# Editing a nanobody against a DUF2750 domain-containing protein

The target is a DUF2750 domain-containing protein from Paenibacillaceae.

Target sequence: MNKKEFEAVIKLPANVRYEYFIKKVADYEEVWGLYDNGWAVTSDPNGDLLLPFWPKKEFAEACAIEEWKNYNAESIDLSGFIEEFLPQLKKDGIKPSIFFNNDDSAVLEVNTLIEDIETEFEKY

Starting nanobody, numbered sequentially rather than by an antibody scheme: QLQLVESGGGLVQAGGSMRLSCAASGSISYFRMGWHRQAPGKQRELVAAIDLGSTEYDDSVKGRFTISRDNTKNTVYLQMNSLKVEDTAVYYCARLSIVSNEADYWGQGTQVTVSS

Modelled complex:
Amino acid sequence: MNKKEFEAVIKLPANVRYEYFIKKVADYEEVWGLYDNGWAVTSDPNGDLLLPFWPKKEFAEACAIEEWKNYNAESIDLSGFIEEFLPQLKKDGIKPSIFFNNDDSAVLEVNTLIEDIETEFEKY
Amino acid sequence: QLQLVESGGGLVQAGGSMRLSCAASGSISYFRMGWHRQAPGKQRELVAAIDLGSTEYDDSVKGRFTISRDNTKNTVYLQMNSLKVEDTAVYYCARLSIVSNEADYWGQGTQVTVSS
Repeated sequence: MNKKEFEAVIKLPANVRYEYFIKKVADYEEVWGLYDNGWAVTSDPNGDLLLPFWPKKEFAEACAIEEWKNYNAESIDLSGFIEEFLPQLKKDGIKPSIFFNNDDSAVLEVNTLIEDIETEFEKY
Repeated sequence: QLQLVESGGGLVQAGGSMRLSCAASGSISYFRMGWHRQAPGKQRELVAAIDLGSTEYDDSVKGRFTISRDNTKNTVYLQMNSLKVEDTAVYYCARLSIVSNEADYWGQGTQVTVSS
């Protein structure tokens, strides 16, 4: 991905970046997170735990700054993400935070995320 | 629902070795896995944990126990060397929370008895 394309995508509104995420994850069948002796987790103002996911490695790496400076981008295959990882997030009370861009993200329920990915995957 | 089944426990003499296995019914690849133990009259305690890139051990077992896993078999192992009588306990496999060493799933346990 060239720099101009990268910069255009990260400036899109969170709901549009969410749609981009769904399409890319269904296409490439992998999801990216940040990892350093555990997956990167943050809190919203209410104290709810959020775990960020990105559609591509370079988008995750662009967020490895400040408190996440020493984190590395690590991939999760799509089947493991849907079948094991997301159900575990729900059990742990952690909400997925989709395509954080150092400003905002799309935060949603695990079941909604699974449904949207499965619906997109059916198009292939 | 994920099921964890421990095996490999039994009776062993002090100074001996034993390997425990934990078979998972689902993928463990992206999760922290742990071995816990509960000695008679004591609370269950974390003995060893393994994640994507590192291992963690209780001080009482460092250098003697080794946790490992085979993600293609969905199996976690605990190699126990130089066993002591105080290692006598029921050993439990666990799949741990993403944010803590608390277990989200437990096995039923396997007894390890170390005789002098």

Every structure and binding outcome here is computed, not measured.

Candidate 1. The p.Val99Ser variant, edited in CDR3, is predicted to bind about as strongly as the starting design, which remains the baseline. Valine rests against target Val41, whereas serine only grazes it. Elsewhere, binder Tyr105 gains hydrogen bonds to target Gln88 and Lys91 while binder Asp51 loses its bond to target Tyr35, so gains and losses may cancel.

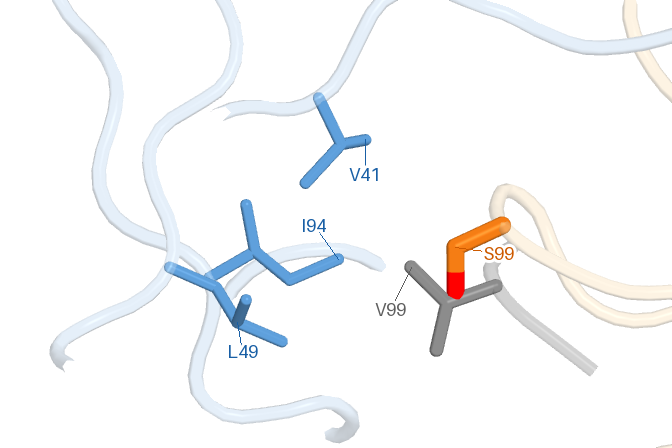
The p.Val99Ser edit beside target Val41, Leu49 and Ile94, with the old side chain gray, the new one orange and target residues blue. Each close-up shows one of several predicted models, with close polar atoms joined by dashes; some don't hold up in repeat predictions, and the text doesn't count them.

Candidate 2. When p.Tyr30Phe, p.Ser54Tyr and p.Ile98Leu are introduced together, predicted binding is essentially unchanged, and the baseline stays. In CDR1, Phe30 still lies against target Ile76 and Phe85 but lacks tyrosine's hydrogen bonds to Asp77. In CDR3, Leu98 keeps target Phe85, Gln88 and Leu89 while trading Asp92 and Ile94 for Trp39. Tyr54 in CDR2 finds no lasting partner. The conservative swaps may preserve enough hydrophobic contact to break even.

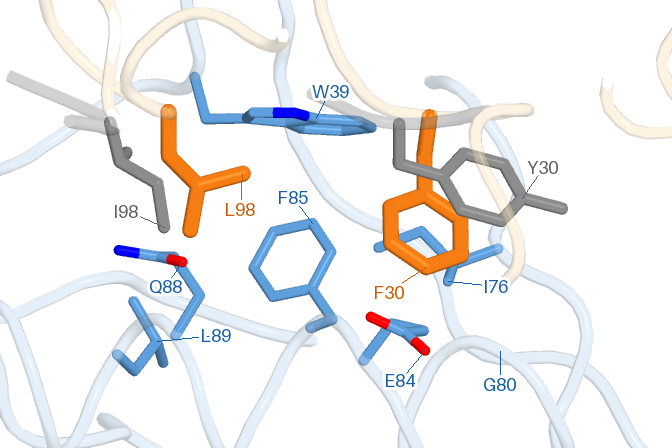
The p.Tyr30Phe and p.Ile98Leu edits with target Trp39, Ile76, Phe85, Gln88 and Leu89.

Candidate 3. Relative to the baseline, p.Asp104Ser makes the modelled interaction much stronger. This CDR3 aspartate touches target Gln88 and Lys91 but holds its negative charge close to target Asp92. Serine keeps the hydrogen bond to Gln88 and adds one to Asp92 itself. Replacing a repelling carboxylate with a small neutral donor is the likely source of the gain, and the edit is carried forward.

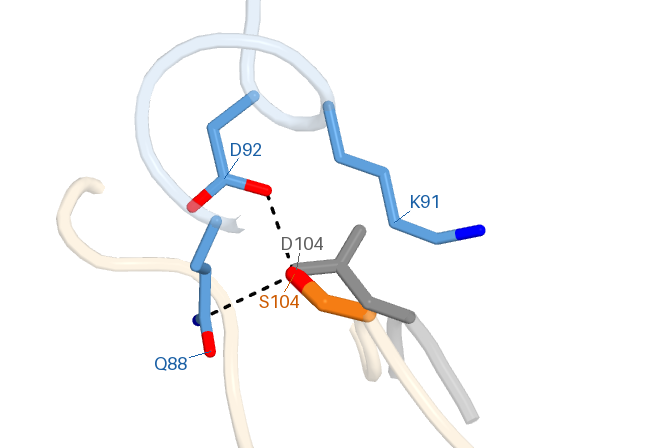
The p.Asp104Ser edit with target Gln88, Lys91 and Asp92.

Candidate 4. Where p.Arg95Lys is made in CDR3, predicted affinity falls sharply, and the edit is dropped. Arginine forms a salt bridge with Glu84 and a hydrogen bond to Gln88, a turn apart on a target helix. Lysine keeps Gln88 but loses the salt bridge. Positive charge alone seems insufficient, probably because spanning both partners takes the longer arginine and its broad guanidinium group.

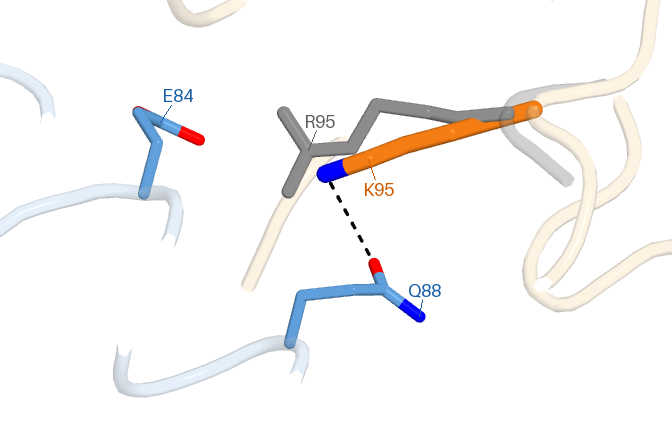
The p.Arg95Lys edit with target Glu84 and Gln88.

Candidate 5. The set p.Tyr30Gly, p.Gly53Gln and p.Val99Leu outperforms the baseline in predicted binding and replaces it. Gly30 gives up tyrosine's side-chain contacts but retains a backbone hydrogen bond to target Trp39, and binder Ser29 takes over bonding to target Asp77. In CDR2, Gln53 reaches target strands that glycine does not engage, lying against Tyr35 and hydrogen bonding to its backbone and to Glu74. Leu99 still touches target Ile94. The glutamine contacts are a plausible benefit, but the three contributions cannot be separated.

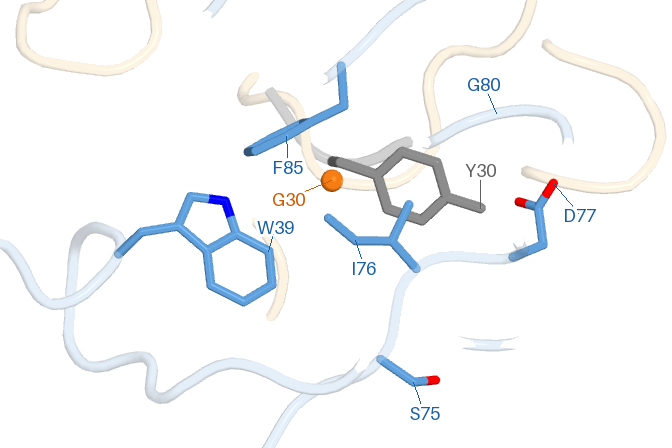
The p.Tyr30Gly edit with target Trp39, Ile76, Asp77, Gly80 and Phe85.

Candidate 6. The CDR2 edit p.Leu52Ile is predicted to be binding-neutral, so leucine stays. Both isomers sit against target Tyr35, Trp39 and Glu74. This largely aromatic patch appears to accept an aliphatic side chain of this size wherever it branches.

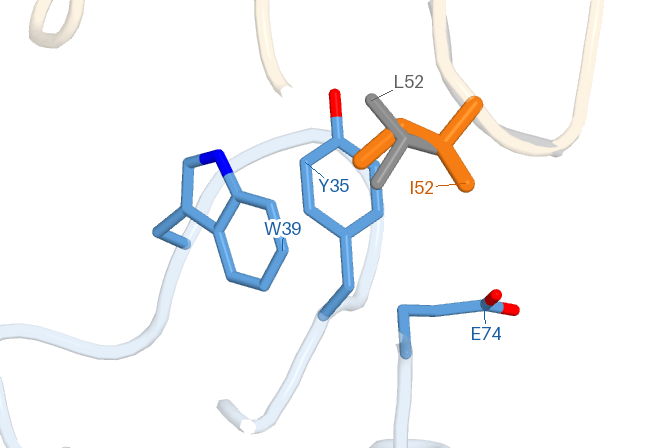
The p.Leu52Ile edit with target Tyr35, Trp39 and Glu74.

Candidate 7. The p.Arg95Ser variant is expected to bind far less strongly and is set aside. Serine makes no stable contact, so the links to target Glu84 and Gln88 both go. New contacts elsewhere, including binder Ser27 with target Asp77, apparently cannot replace arginine's hold on the helix.

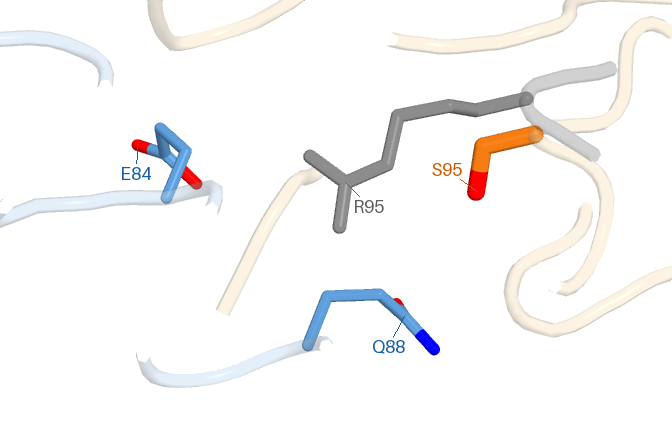
The p.Arg95Ser edit with target Glu84 and Gln88.

Candidate 8. When p.Gly30Leu is introduced into the baseline, computed binding is greatly weakened, and glycine stays. Leucine keeps the backbone bond to target Trp39 and recovers contact with Ile76 and Phe85. However, binder Ser29 loses its hydrogen bond to target Asp77, and binder Gln53 loses its bond to the target Tyr35 backbone. Earlier designs accommodate aromatic rings here, so the cost may lie in disturbing this baseline's particular loop arrangement.

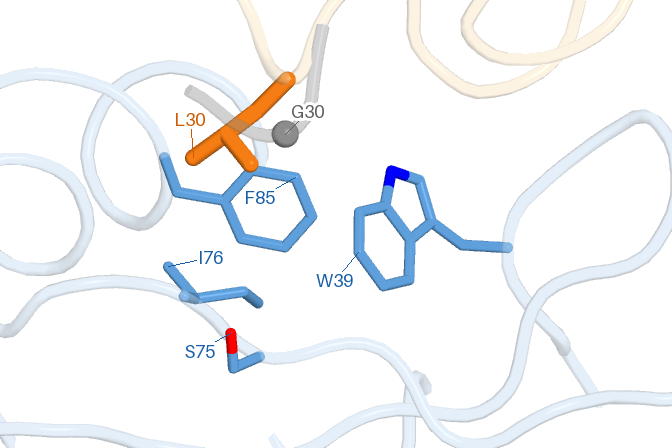
The p.Gly30Leu edit with target Trp39, Ser75, Ile76 and Phe85.

Candidate 9. Relative to the baseline, p.Asp51Leu in CDR2 makes the predicted interaction much weaker, and it is not kept. Aspartate hydrogen bonds to target Tyr35 through its side chain, whereas leucine, though still touching Tyr35, bonds only through its backbone. Binder Gln53 also lets go of that tyrosine, suggesting that the small polar aspartate helps position the loop.

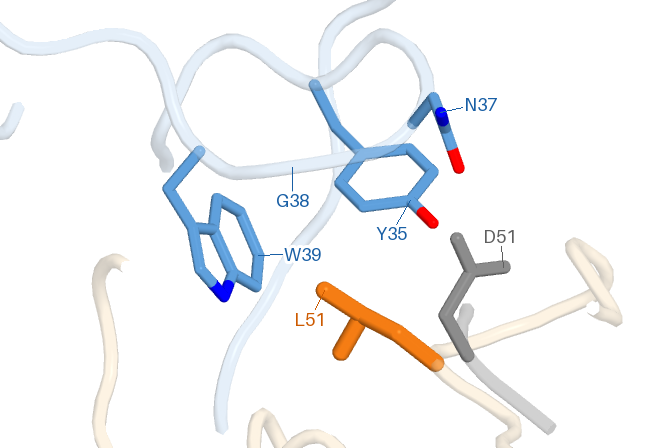
The p.Asp51Leu edit with target Tyr35, Asn37, Gly38 and Trp39.

Candidate 10. Where p.Leu52Arg is made, modelled affinity drops, and the baseline stands. Arginine keeps leucine's contacts with target Tyr35, Trp39 and Glu74, adding a salt bridge to Glu74 and a hydrogen bond to the Ser75 backbone. These contacts do not explain the loss, though stripping water from a charge beside aromatic rings may cost more than the new bonds return.

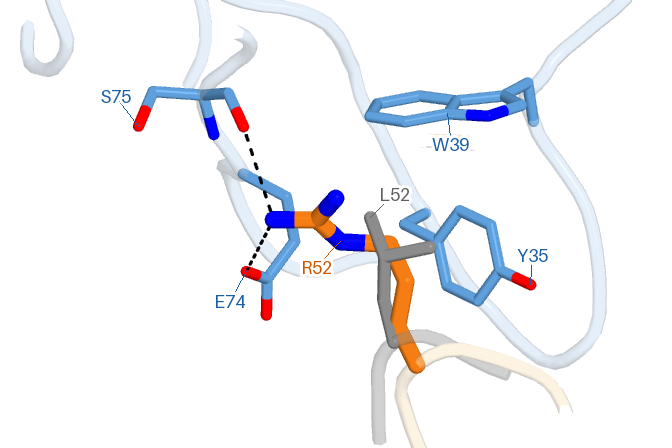
The p.Leu52Arg edit with target Tyr35, Trp39, Glu74 and Ser75.

Candidate 11. The p.Ile98Thr edit underperforms the baseline by a wide predicted margin and is discarded. Isoleucine nestles among target Phe85, Gln88, Leu89 and Ile94, of which threonine keeps only Leu89. An added hydrogen bond to target Asp92 seems poor compensation for leaving this mostly hydrophobic site underfilled.

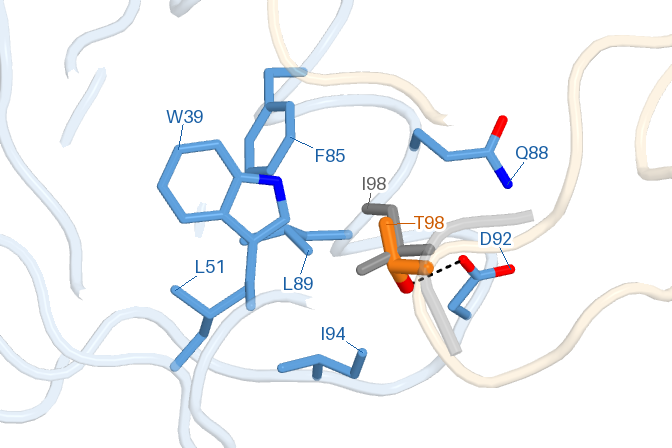
The p.Ile98Thr edit with target Phe85, Gln88, Leu89, Asp92 and Ile94.

Candidate 12. The p.Glu56Thr edit is computed to be neutral for binding and is not adopted. Neither residue at this CDR2 position has a persistent contact with the target, which probably explains why removing the charge matters little.

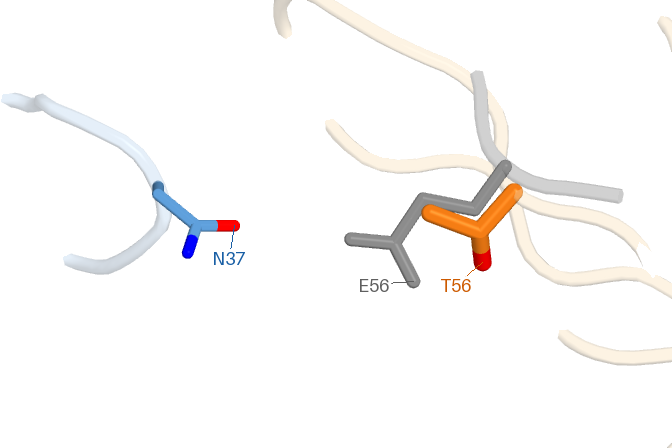
The p.Glu56Thr edit with target Asn37.

Candidate 13. The p.Leu96Tyr variant is predicted to bind more strongly and becomes the baseline. Neither leucine nor tyrosine holds a contact with the target here, so the contacts offer no explanation. The ring might support the shape of CDR3 between binder Arg95 and Ile98, but that is conjecture.

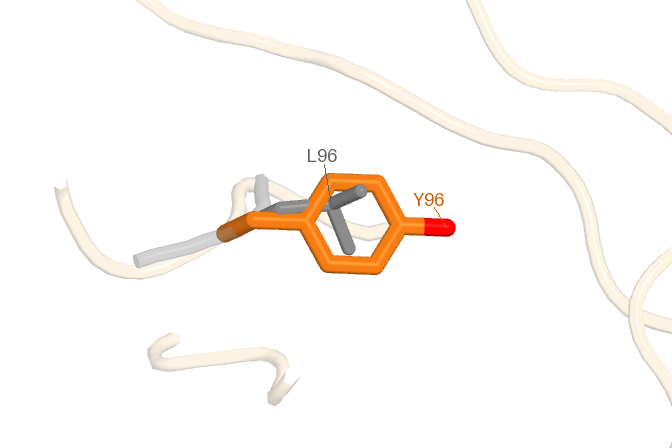
The p.Leu96Tyr edit, with no target residue close enough to be drawn.

Candidate 14. When p.Arg95Leu is introduced, predicted binding is weakened, and arginine is retained. Leucine's side chain can form neither the salt bridge to target Glu84 nor the hydrogen bond to Gln88, and it finds no packing partner instead. Binder Ile98 and Ser104 also lose hydrogen bonds to target Asp92 and Gln88, respectively, hinting that arginine helps seat the rest of CDR3.

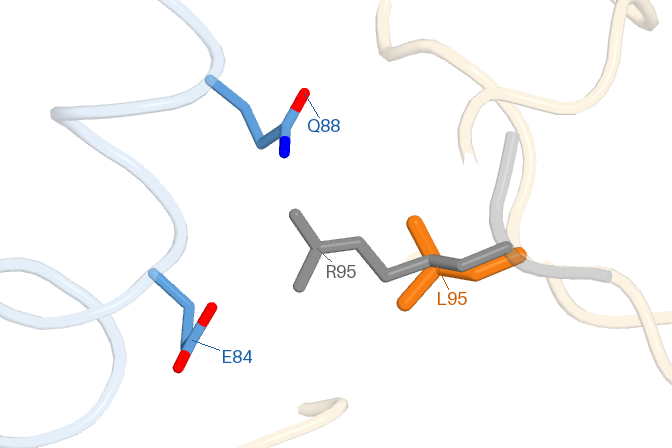
The p.Arg95Leu edit with target Glu84 and Gln88.

Candidate 15. Relative to the baseline, p.Ile98Trp makes the computed interaction far weaker, so isoleucine stays. The indole reaches Trp39 and Leu51 of the target, but contact with Phe85 and the backbone bond to Asp92 disappear. Binder Ser29 and Ser104 lose their hydrogen bonds to the target too. Tryptophan is probably too large to fit without displacing its neighbours.

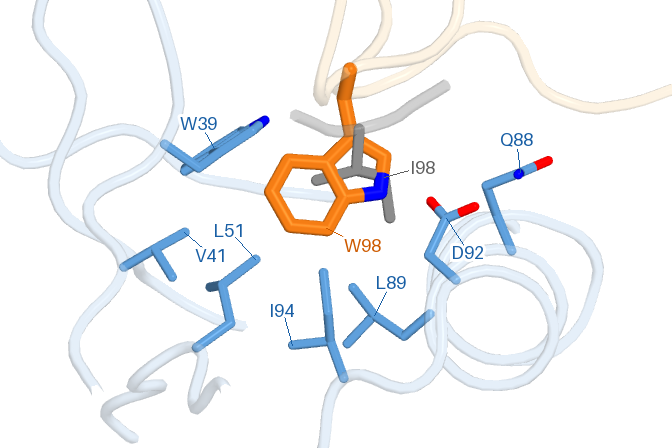
The p.Ile98Trp edit with target Trp39, Leu51, Gln88, Leu89, Asp92 and Ile94.

Candidate 16. Where p.Phe31Leu, p.Leu52Pro and p.Ser97Gly are made together, expected affinity falls steeply, and none is kept. In CDR1, Phe31 covers target Glu84, Phe85 and Gln88, while leucine reaches only Phe85. Pro52 keeps target Tyr35 and Trp39 but loses Glu74, and Gly97, like serine, merely brushes target Gln88 and Asp92. Reduced packing and altered loop flexibility could both contribute, so no single edit takes the blame.

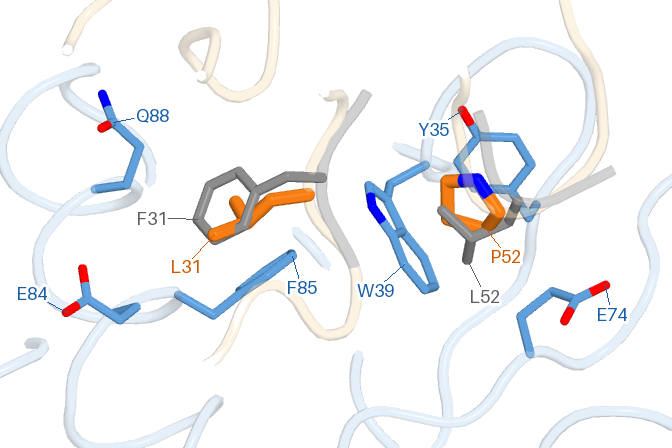
The p.Leu52Pro and p.Phe31Leu edits with target Tyr35, Trp39, Glu74, Glu84, Phe85 and Gln88.

Candidate 17. The p.Phe31Asn edit trails the baseline in predicted binding and is dropped. Asparagine hydrogen bonds to target Gln88 but gives up the ring's packing across Glu84, Phe85 and Gln88. Binder Ile98 also loses its hold on target Asp92 and Ile94. This helix face seems better served by a broad nonpolar surface than by a small amide.

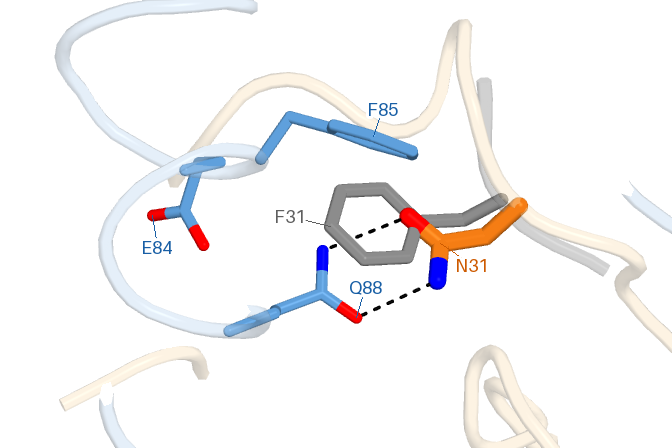
The p.Phe31Asn edit with target Glu84, Phe85 and Gln88.

Candidate 18. The combination of p.Gly30Tyr, p.Phe31Tyr and p.Gln53Asn is a large predicted loss for binding and is not carried forward. The nanobody cannot be placed reliably on the target, so its new contacts are unknown. In the baseline, these positions engage target Trp39, the helix around Phe85, and Tyr35 and Glu74. Enlarging CDR1 while shortening the CDR2 amide might upset several of these at once.

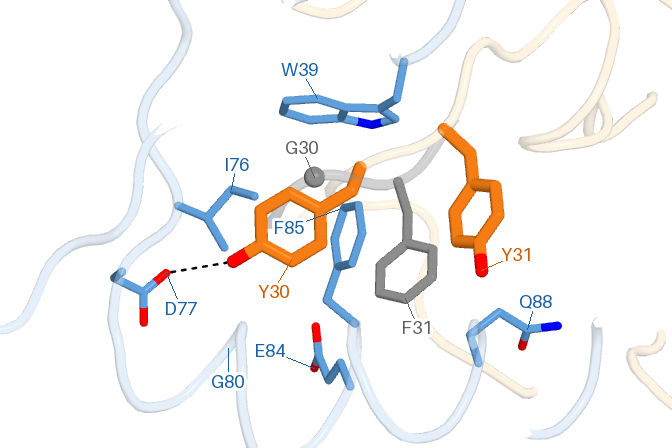
The p.Gly30Tyr and p.Phe31Tyr edits with target Trp39, Ile76, Asp77, Glu84, Phe85 and Gln88.

Candidate 19. The variant with p.Arg32Lys, p.Gln53Arg and p.Ser54Gly is predicted to bind less strongly, leaving the baseline in place. Arg53 stays against target Tyr35, reaches Asn72 and forms a salt bridge with Glu74, but lacks glutamine's bond to the Tyr35 backbone. Binder positions 32 and 54 have little or no target contact before or after. The lost bond may matter, although indirect effects of the other two edits cannot be excluded.

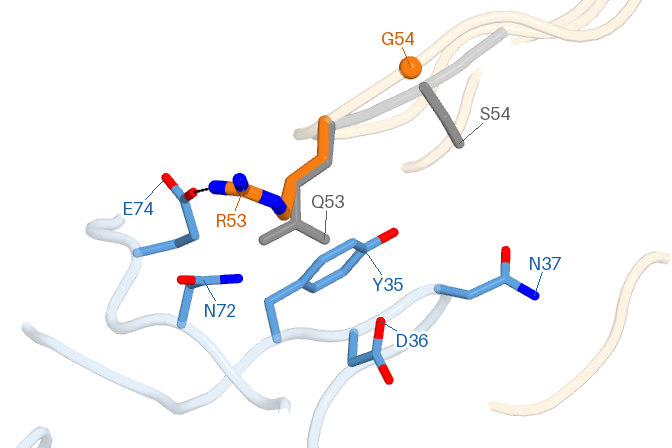
The p.Gln53Arg and p.Ser54Gly edits with target Tyr35, Asn37, Asn72 and Glu74.

The best design overall is candidate 13, which carries p.Tyr30Gly, p.Gly53Gln, p.Leu96Tyr, p.Val99Leu and p.Asp104Ser. It is predicted to bind far more strongly than the starting nanobody, and its interface is modelled with confidence.

Final sequence: QLQLVESGGGLVQAGGSMRLSCAASGSISGFRMGWHRQAPGKQRELVAAIDLQSTEYDDSVKGRFTISRDNTKNTVYLQMNSLKVEDTAVYYCARYSILSNEASYWGQGTQVTVSS

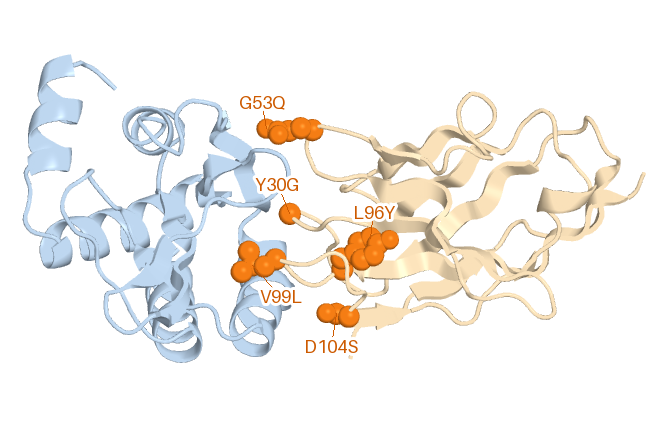
The whole final complex, with the target pale blue, the binder pale orange and the side chains that differ from the start as orange spheres.

Against the target's helical surface, the predictions favor a binder with arginine at 95 to span target Glu84 and Gln88, and phenylalanine at 31 to cover the same stretch. Binder position 98 suits a medium aliphatic side chain such as isoleucine, with both threonine and tryptophan faring much worse. At binder position 104, a small neutral hydrogen-bond donor is preferred to an acid beside target Asp92.

Around target Tyr35, Trp39 and Glu74, the predictions favor aspartate at binder position 51 and leucine or isoleucine at 52. Binder Gly30, Gln53 and Leu99 are supported as a set, and Tyr96 helps without an evident contact. The changes to avoid are replacing the binder's Arg95, shrinking Phe31, putting leucine at 30 or 51 in this design, and putting arginine at 52. Although the site carries several acidic residues, a new salt bridge does not guarantee better predicted binding, and the favored designs keep their fitted hydrophobic packing together with the hydrogen bonds around it.